Scientist: How does a binder cover a patch of tryptophans and leucines while also satisfying the glutamate and exposed backbone among them? That is the problem at this site on NADH-quinone oxidoreductase subunit C from Bacillaceae.

The target sequence is: MSEHLLNLVKETIQNQHGEEAVEEADMNFEKPFITIWSEHWTHSLAETLRDGDEFRFDFLSCLTGVDYEEHMEVVYNFYSFPHDQYLYLKVKTPRTSPSVISVQPLWKTANWHEREAYDLLGINFSGHPNLKRILLQDEWEGHPLRKDYVTDKKAMGLE

The starting nanobody, numbered sequentially rather than by an antibody scheme, is: QVQLQESGGGLVQPGGSLRLSCAASGSSSPPDYMGWYRQVPGKERELVATILSSGITIFADSARGRFTISRGNAKNTVYLQMNNLKPEDTAVYYCWSLWRDSDGEKTWGQGTQVTVSS

Folding the sequences together gives this model.
């Protein structure tokens, strides 16, 4: 059942964005994972995942930014109450000027989770209605959860 | 209704220490984030320290190395241990908290005065 979902999501992405759009499609403890680049994470694909009859991912349980040094990711944990199914979506973005779409219009709980990732990691969320820092002051220099944060402050003489 | 109660402020000599506490009450779950701001009269509030639910801590440069922040999650409390206090640390210290299922709005305490003077 979960492998069927994995294949269906993979095919949906490939139908919208081409066969090369899916970087990784795999199962972890019976939960499907799919990895794509940010250029393939579109509002249309997000709508399909939320509203498509086969998907119905009406619940976003987690939205997290991750710094992998060579790139950044936004990881989405989706759940469908109607279908009792899970999807983990990993969206890769370049570390330089990292950006993904905002999904706040589709999952309102994303609003401040996107602000959290922006604040702490510096990932832009295009289309967010109020993308500003939520934990740190607006004038705060840098993004504390980046792996190079302390190094940048030392190099700039800010210690 | 959620309320934050600060304690531990007071008068201390330069080089001394104080431990501030803040307890959140009136909610069924602990806050996801807690932290401290301070305000010197005539200036804007400034961040002192924040602690994430993961335990990661973030400090303003003025506090780094002298202050520590910790959290007793089971008690809905946050602590600020302030060591080697200096006259420039004199301010009203405000506790704040934030829940992930809120609309991004911090809850603030009433503040506690810290005065560093000989």
């Amino acid at each position: 059942m979960s492998e069927h979902l994995l294949n269906l999501v993979k095919e949906t992405i490939q139908n919208q964005h081409g066969e090369e759009a899916v970087e990784e499609a795999d199962m972890n403890f019976e939960k499907p994972f799919i990895t794509i680049w940010s250029e393939h994470w579109t509002h249309s694909l997000a709508e399909t995942l939320r509203d498509g009859d086969e998907f119905r991912f009406d619940f976003l349980s987690c939205l997290t930014g991750v710094d992998y040094e060579e790139h950044m990711e936004v990881v989405y944990n989706f759940y469908s109450f109607p279908h009792d199914q899970y999807l983990y979506l990993k969206v890769k973005t370049p570390r330089t000027s990292p950006s993904v779409i905002s999904v706040q219009p589709l999952w309102k709980t994303a609003n401040w989770h996107e602000r959290e990732a922006y604040d702490l990691l510096g990932i832009n969320f295009s289309g967010h209605p109020n993308l500003k820092r939520i934990l740190l002051q607006d004038e705060w220099e840098g993004h504390p959860l980046r792996k190079d944060y302390v190094t940048d402050k030392k190099a700039m003489g800010l210690e | 209704q959620v309320q934050l109660q600060e304690s531990g402020g007071g008068l201390v000599q330069p080089g001394g220490s104080l431990r501030l506490s803040c307890a959140a009450s009136g909610s069924s779950s602990p806050p996801d984030y807690m932290g401290w701001y301070r305000q010197v009269p005539g200036k804007e509030r400034e961040l002192v320290a924040t602690i994430l639910s993961s335990g990661i801590t973030i400090f303003a440069d003025s506090a780094r190395g002298r202050f520590t922040i910790s959290r007793g999650n089971a008690k809905n409390t946050v602590y600020l241990q302030m060591n080697n206090l200096k006259p420039e640390d004199t301010a009203v210290y405000y506790c704040w908290s934030l829940w992930r299922d809120s609309d991004g709005e911090k809850t603030w305490g009433q503040g506690t005065q810290v005065t560093v003077s000989s």

Colleague: Every structure and binding change here is a model's prediction, with nothing measured.

Scientist: What do the binder replacements I56E in CDR2 and R100K in CDR3 do?

Colleague: They are expected to hurt. Glutamate largely gives up isoleucine's hydrophobic contact with target L145. Lysine still meets target W112 but loses arginine's hydrogen bonds and its salt bridge to E116, so positive charge alone apparently cannot preserve them.

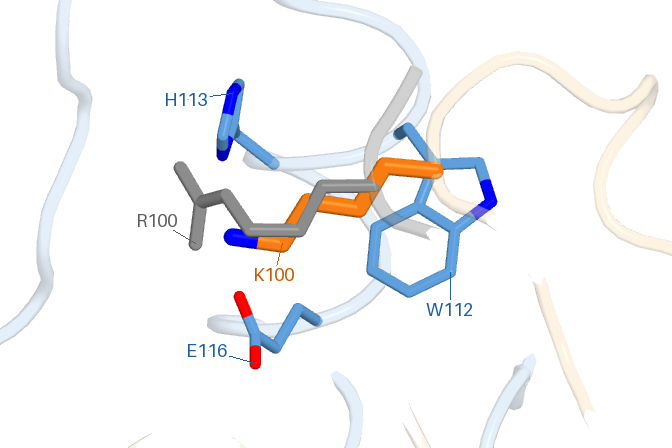
R100K is shown with target W112, H113 and E116, the old side chain gray, the new orange and the target blue. Throughout, dashed lines are the polar contacts of just the one model drawn; the description keeps to bonds found in a majority of the models.

Scientist: And Y33I in CDR1 with L52F in CDR2?

Colleague: The modelled interaction gets much weaker. Isoleucine cannot supply tyrosine's hydrogen bond to target E116, and phenylalanine may crowd target L120 and L145, where leucine rests. The binder cannot be placed reliably, so both explanations are tentative.

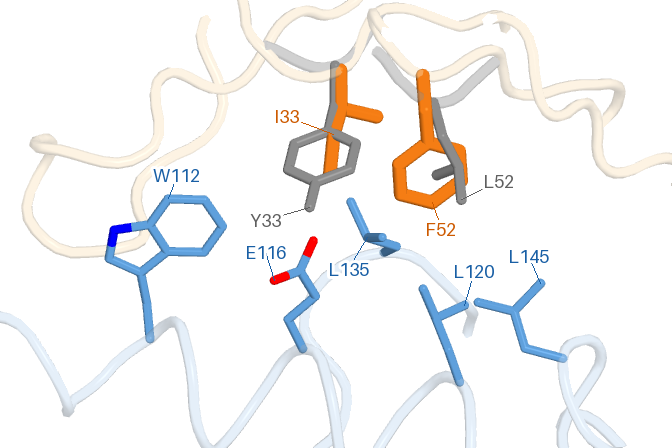
Y33I and L52F are laid onto the earlier pose beside target W112, E116, L120, L135 and L145.

Scientist: What about T50K in CDR2 and S102R in CDR3?

Colleague: Those should hurt badly. The small originals only graze target L135 and W112, respectively. Long cations may suit those hydrophobic neighbours poorly, but again the pose is uncertain.

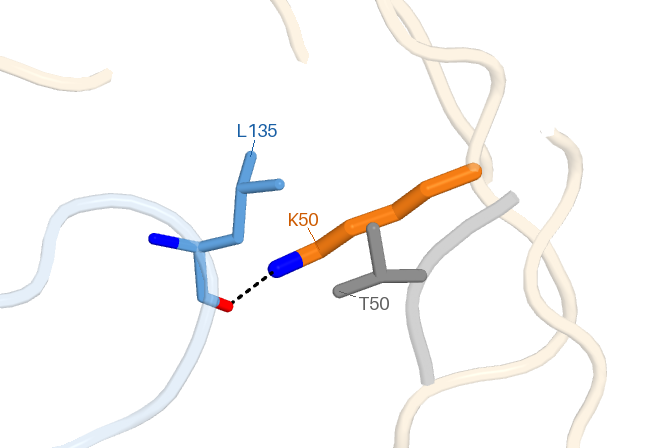
T50K appears beside target L135.

Scientist: How does Y33H with S102G fare?

Colleague: The modelled interaction strengthens, making this the running best. Histidine gives up tyrosine's contact with target W112 but keeps the E116 hydrogen bond and L135 packing. Glycine, still only brushing W112, may let CDR3 bend more favorably. Neither replacement can claim sole credit.

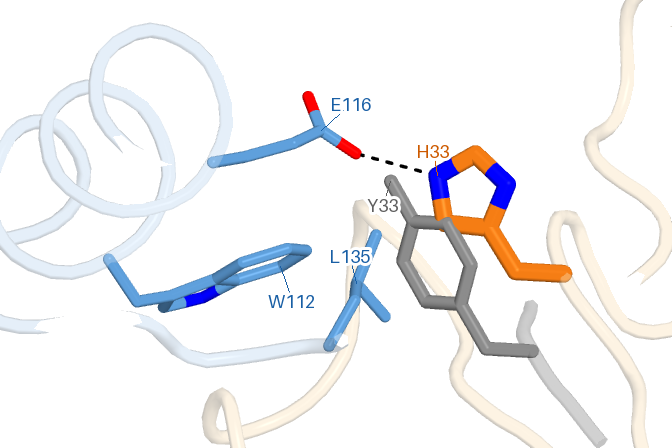
Y33H is drawn with target W112, E116 and L135.

Scientist: From there, what about F59Y in CDR2 and G104I in CDR3?

Colleague: The pair is expected to hurt. Either ring at 59 only skims target W140, while isoleucine adds packing against target W112 that glycine lacks. These contacts don't explain the decline.

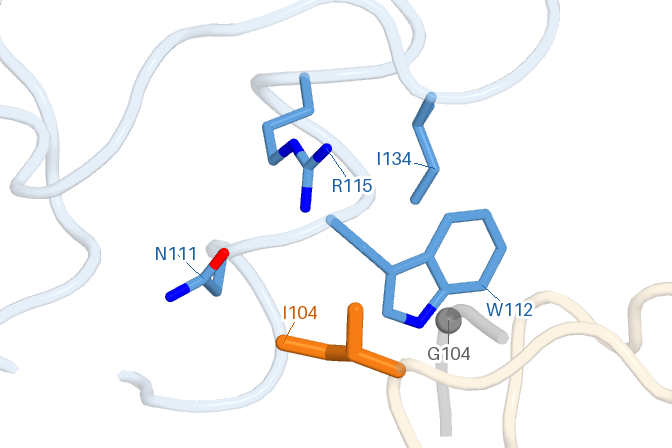
G104I is shown with target N111, W112, R115 and I134.

Scientist: And if G104I comes with I56T?

Colleague: Predicted binding weakens here too. Isoleucine 104 again meets target W112, while the smaller threonine largely lets go of target L145. Their effects cannot be separated.

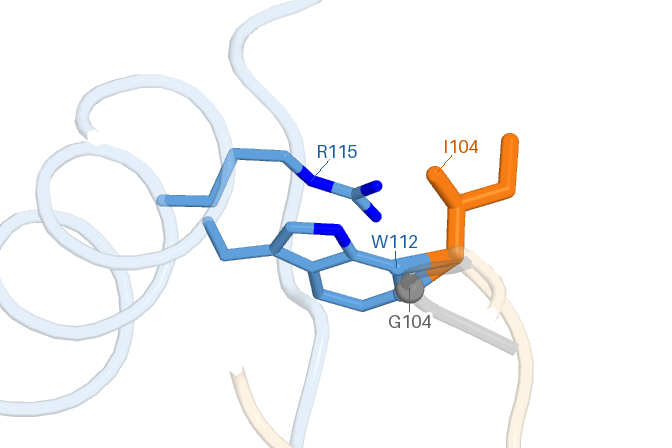
G104I appears near target W112 and R115, with the old binder laid onto the new pose.

Scientist: What happens with H33Q and I56W?

Colleague: The modelled interaction becomes far weaker. Both retain their predecessors' partners, but binder L52 loses target L145, and binder R100 loses its bond to target L63's backbone and its packing against E116. Tryptophan's bulk may shift the fit.

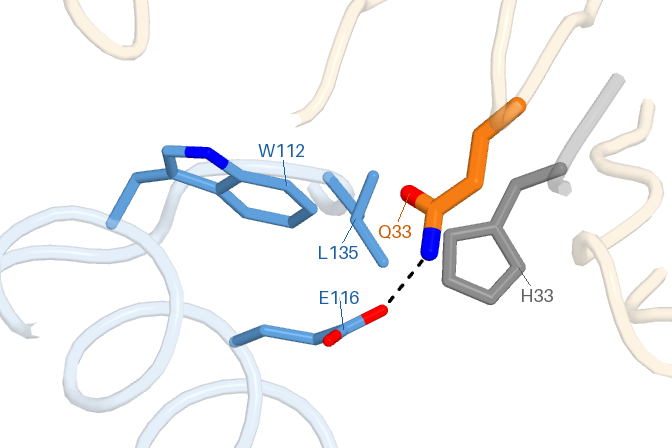
H33Q is drawn beside target W112, E116 and L135.

Scientist: How about I56T with R100M?

Colleague: That is expected to help, and both join the running best. Arginine's hydrogen bonds and salt bridge give way to methionine lying across target W112, H113 and E116. A flexible, nonpolar chain plausibly suits those rings at less cost in shedding water. Threonine again loosens the contact with target L145, while binder K106 gains a bond to target L135's backbone.

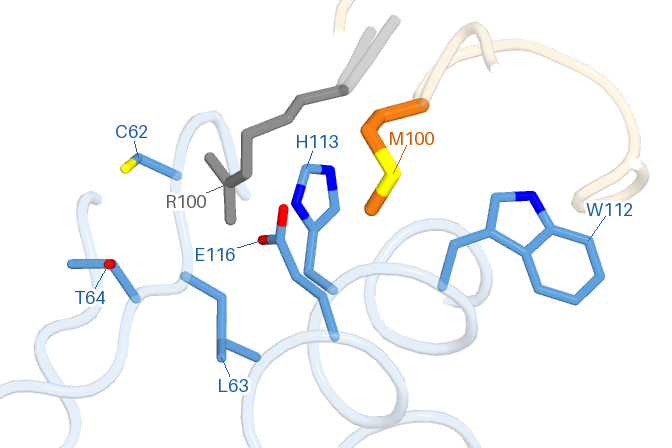
R100M is shown with target C62, L63, T64, W112, H113 and E116.

Scientist: What of H33S with D103F in CDR3?

Colleague: Expect a large loss of binding. Serine seems too short to maintain histidine's hydrogen bond to target E116 or its packing on L135. Phenylalanine, like aspartate, hardly reaches target W112.

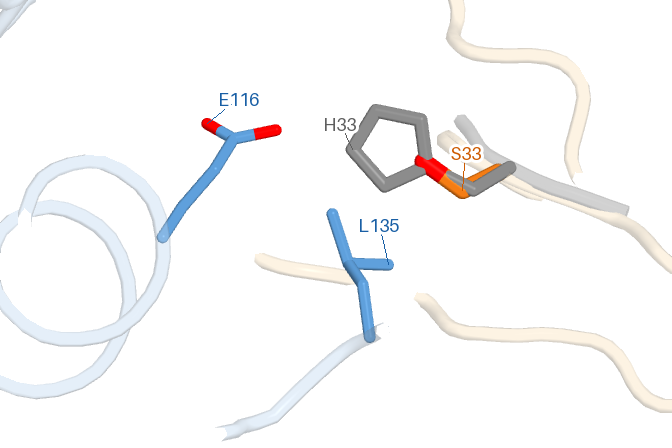
H33S appears with target E116 and L135.

Scientist: And D32N in CDR1 with M100Y?

Colleague: Predicted binding is about level, so the running best stands. Neither residue at 32 engages the target steadily. Tyrosine keeps methionine's partners, reaches target I134 and hydrogen-bonds to W112 and E116, so extra contacts need not bring a gain.

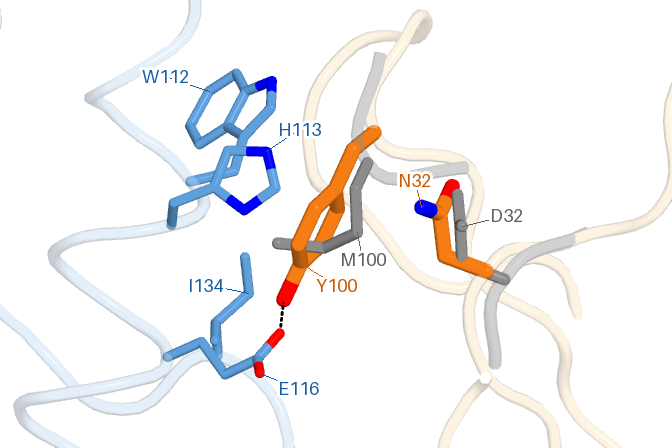
M100Y and D32N are drawn with target W112, H113, E116 and I134.

Scientist: What if H33Y and M100R restore the starting residues?

Colleague: The modelled interaction weakens sharply. Tyrosine still bonds to target E116, and arginine regains its salt bridge there, but methionine's packing on W112 disappears. Binder L52 and I58 also lose target L120 and L136, suggesting that hydrophobic fit outweighs this charge pair.

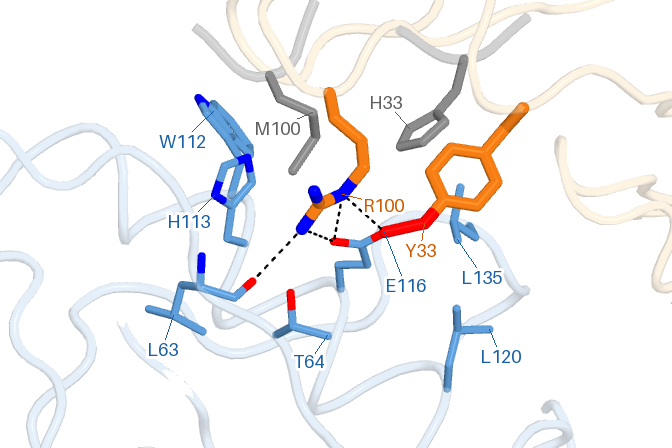
M100R and H33Y appear with target L63, T64, W112, H113, E116, L120 and L135.

Scientist: How do D103L and G104N fare?

Colleague: They are expected to hurt. Both positions stay at the fringe of target W112, and 104 loses its faint contacts with target R115 and I134. The contacts explain little here.

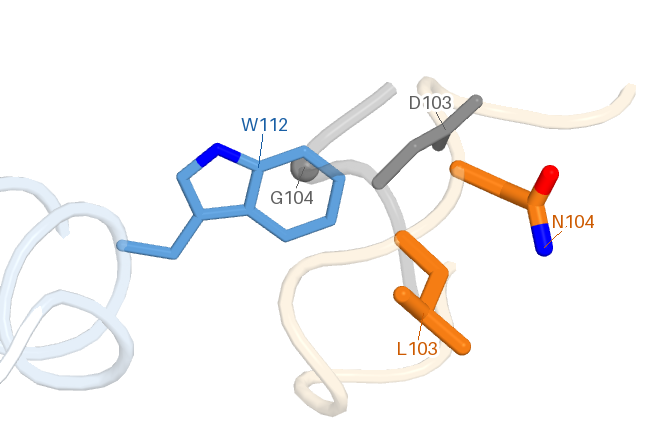
G104N and D103L are shown near target W112, with the old binder laid onto the new pose.

Scientist: And M100Q with G104W?

Colleague: This variant is predicted to bind far more weakly. Tryptophan gains packing against target W112 and I134, but glutamine keeps only W112 of methionine's partners. Binder G102 and K106 also lose hydrogen bonds, so polarity at 100 or bulk at 104 may unsettle CDR3.

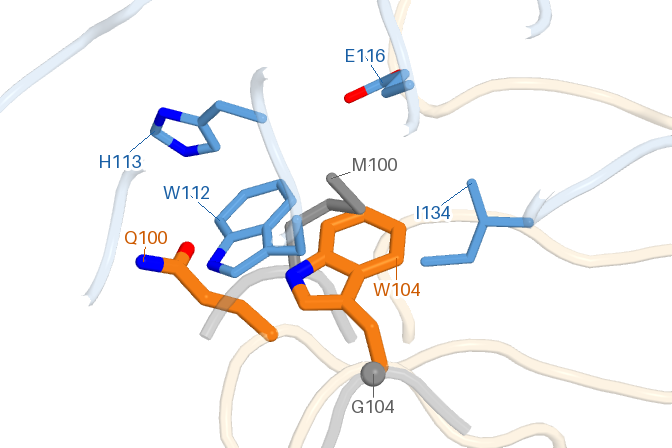
G104W and M100Q are drawn with target W112, H113, E116 and I134.

Scientist: What about F59S and D103Y?

Colleague: The modelled interaction gets weaker. Before and after, these positions merely brush target W140 and W112, respectively, leaving the cause unclear.

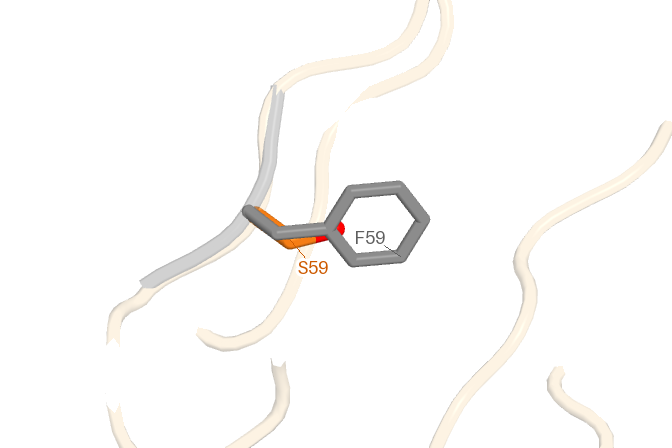
F59S is shown with no target residue near enough to draw.

Scientist: What do G102E and K106R do in CDR3?

Colleague: They are expected to hurt considerably. Lysine bonds to the backbone of target I134 and L135 and rests against L135, whereas arginine retains only the L135 bond, perhaps because its broad tip fits poorly. Glutamate preserves glycine's backbone bond to target W112 but might strain the loop.

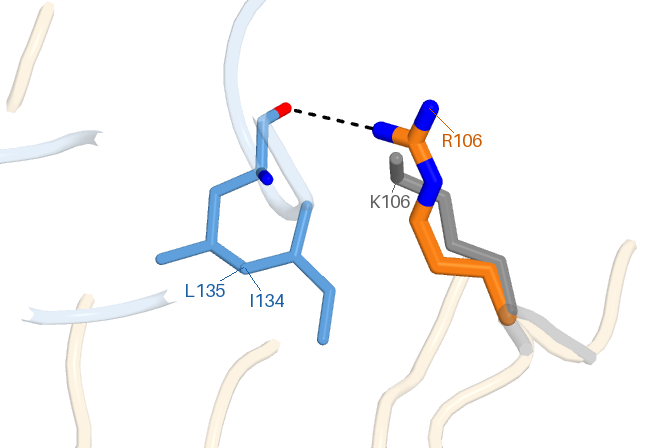
K106R appears beside target I134 and L135.

Scientist: And L98A with D103S, also in CDR3?

Colleague: Predicted binding falls steeply. Alanine loses leucine's contact with target I134, probably leaving a gap, and binder M100 slips off target H113. Position 103 stays peripheral, and a new salt bridge from binder E105 to target R115 doesn't compensate.

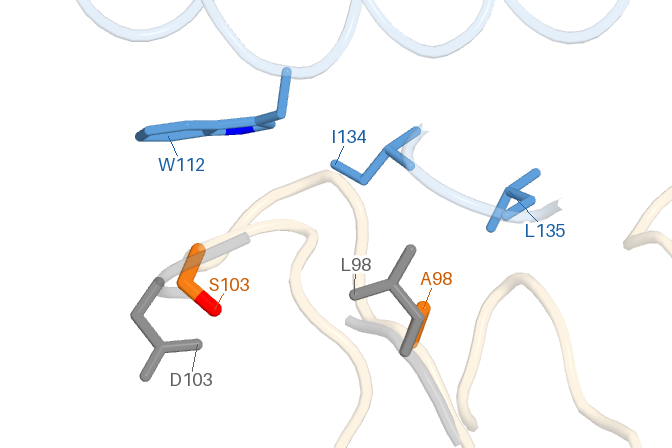
L98A and D103S are shown with target W112, I134 and L135.

Scientist: How about L52I with G104I?

Colleague: The modelled interaction gets stronger, and both are carried forward. Position 52 trades packing on target L120 for light contact with L120, L135 and L145, while 104 still only grazes W112. The benefit may be indirect: binder L98 and E105 now meet target W112, binder T56 meets target L145, and binder E44 no longer sits near the like-charged target E139. Since G104I also occurs in losing variants, context appears to matter.

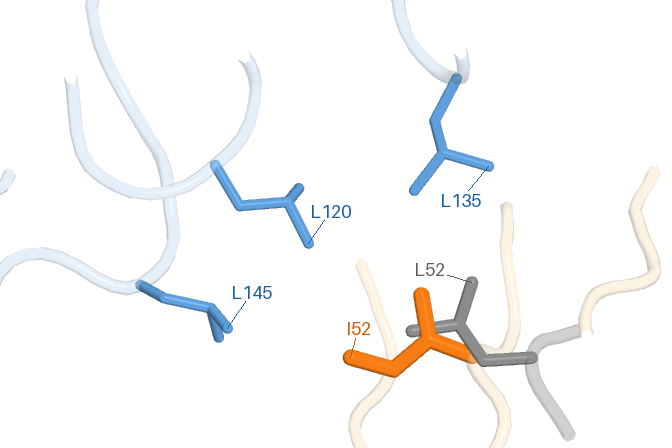
L52I is drawn with target L120, L135 and L145.

Scientist: Which design is best overall?

Colleague: That one, carrying Y33H, L52I, I56T, R100M, S102G and G104I. It is predicted to bind far better than the start, with a confidently modelled interface.

Its sequence is: QVQLQESGGGLVQPGGSLRLSCAASGSSSPPDHMGWYRQVPGKERELVATIISSGTTIFADSARGRFTISRGNAKNTVYLQMNNLKPEDTAVYYCWSLWMDGDIEKTWGQGTQVTVSS

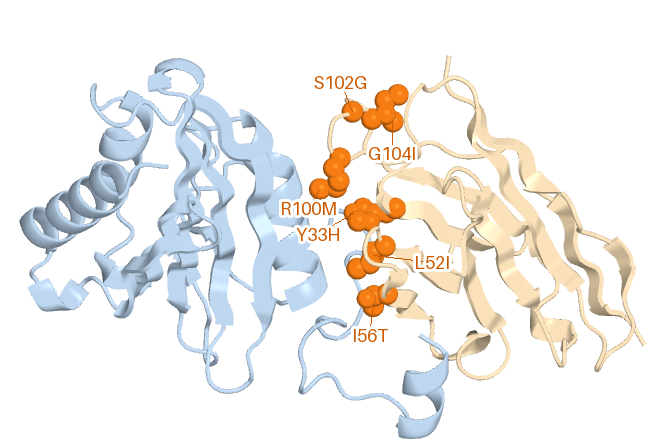
The final complex shows the target pale blue, the binder pale orange and side chains differing from the start as orange spheres.

Scientist: So what does this target want from a binder?

Colleague: The predictions favor hydrophobic cover with well-placed hydrogen bonds. Binder H33 offers a compact ring that bonds to target E116 and lies against L135. Binder L98 supplies nonpolar reach to target W112 and I134, and binder M100 spans target W112, H113 and E116, with tyrosine apparently tolerated. Binder K106 bonds to the target's backbone, and binder E105 pairs with target R115. Binder Y37, R45, L47, I58, A60 and W96 hold the target loop from L135 to P144, though none is varied.

The predictions disfavor variants that shrink 33 or 98, put lysine, arginine or glutamine at 100, swap 106 to arginine, or add large rings at 52, 56 or 104. Because the replacements come in pairs, each single-position preference remains an inference.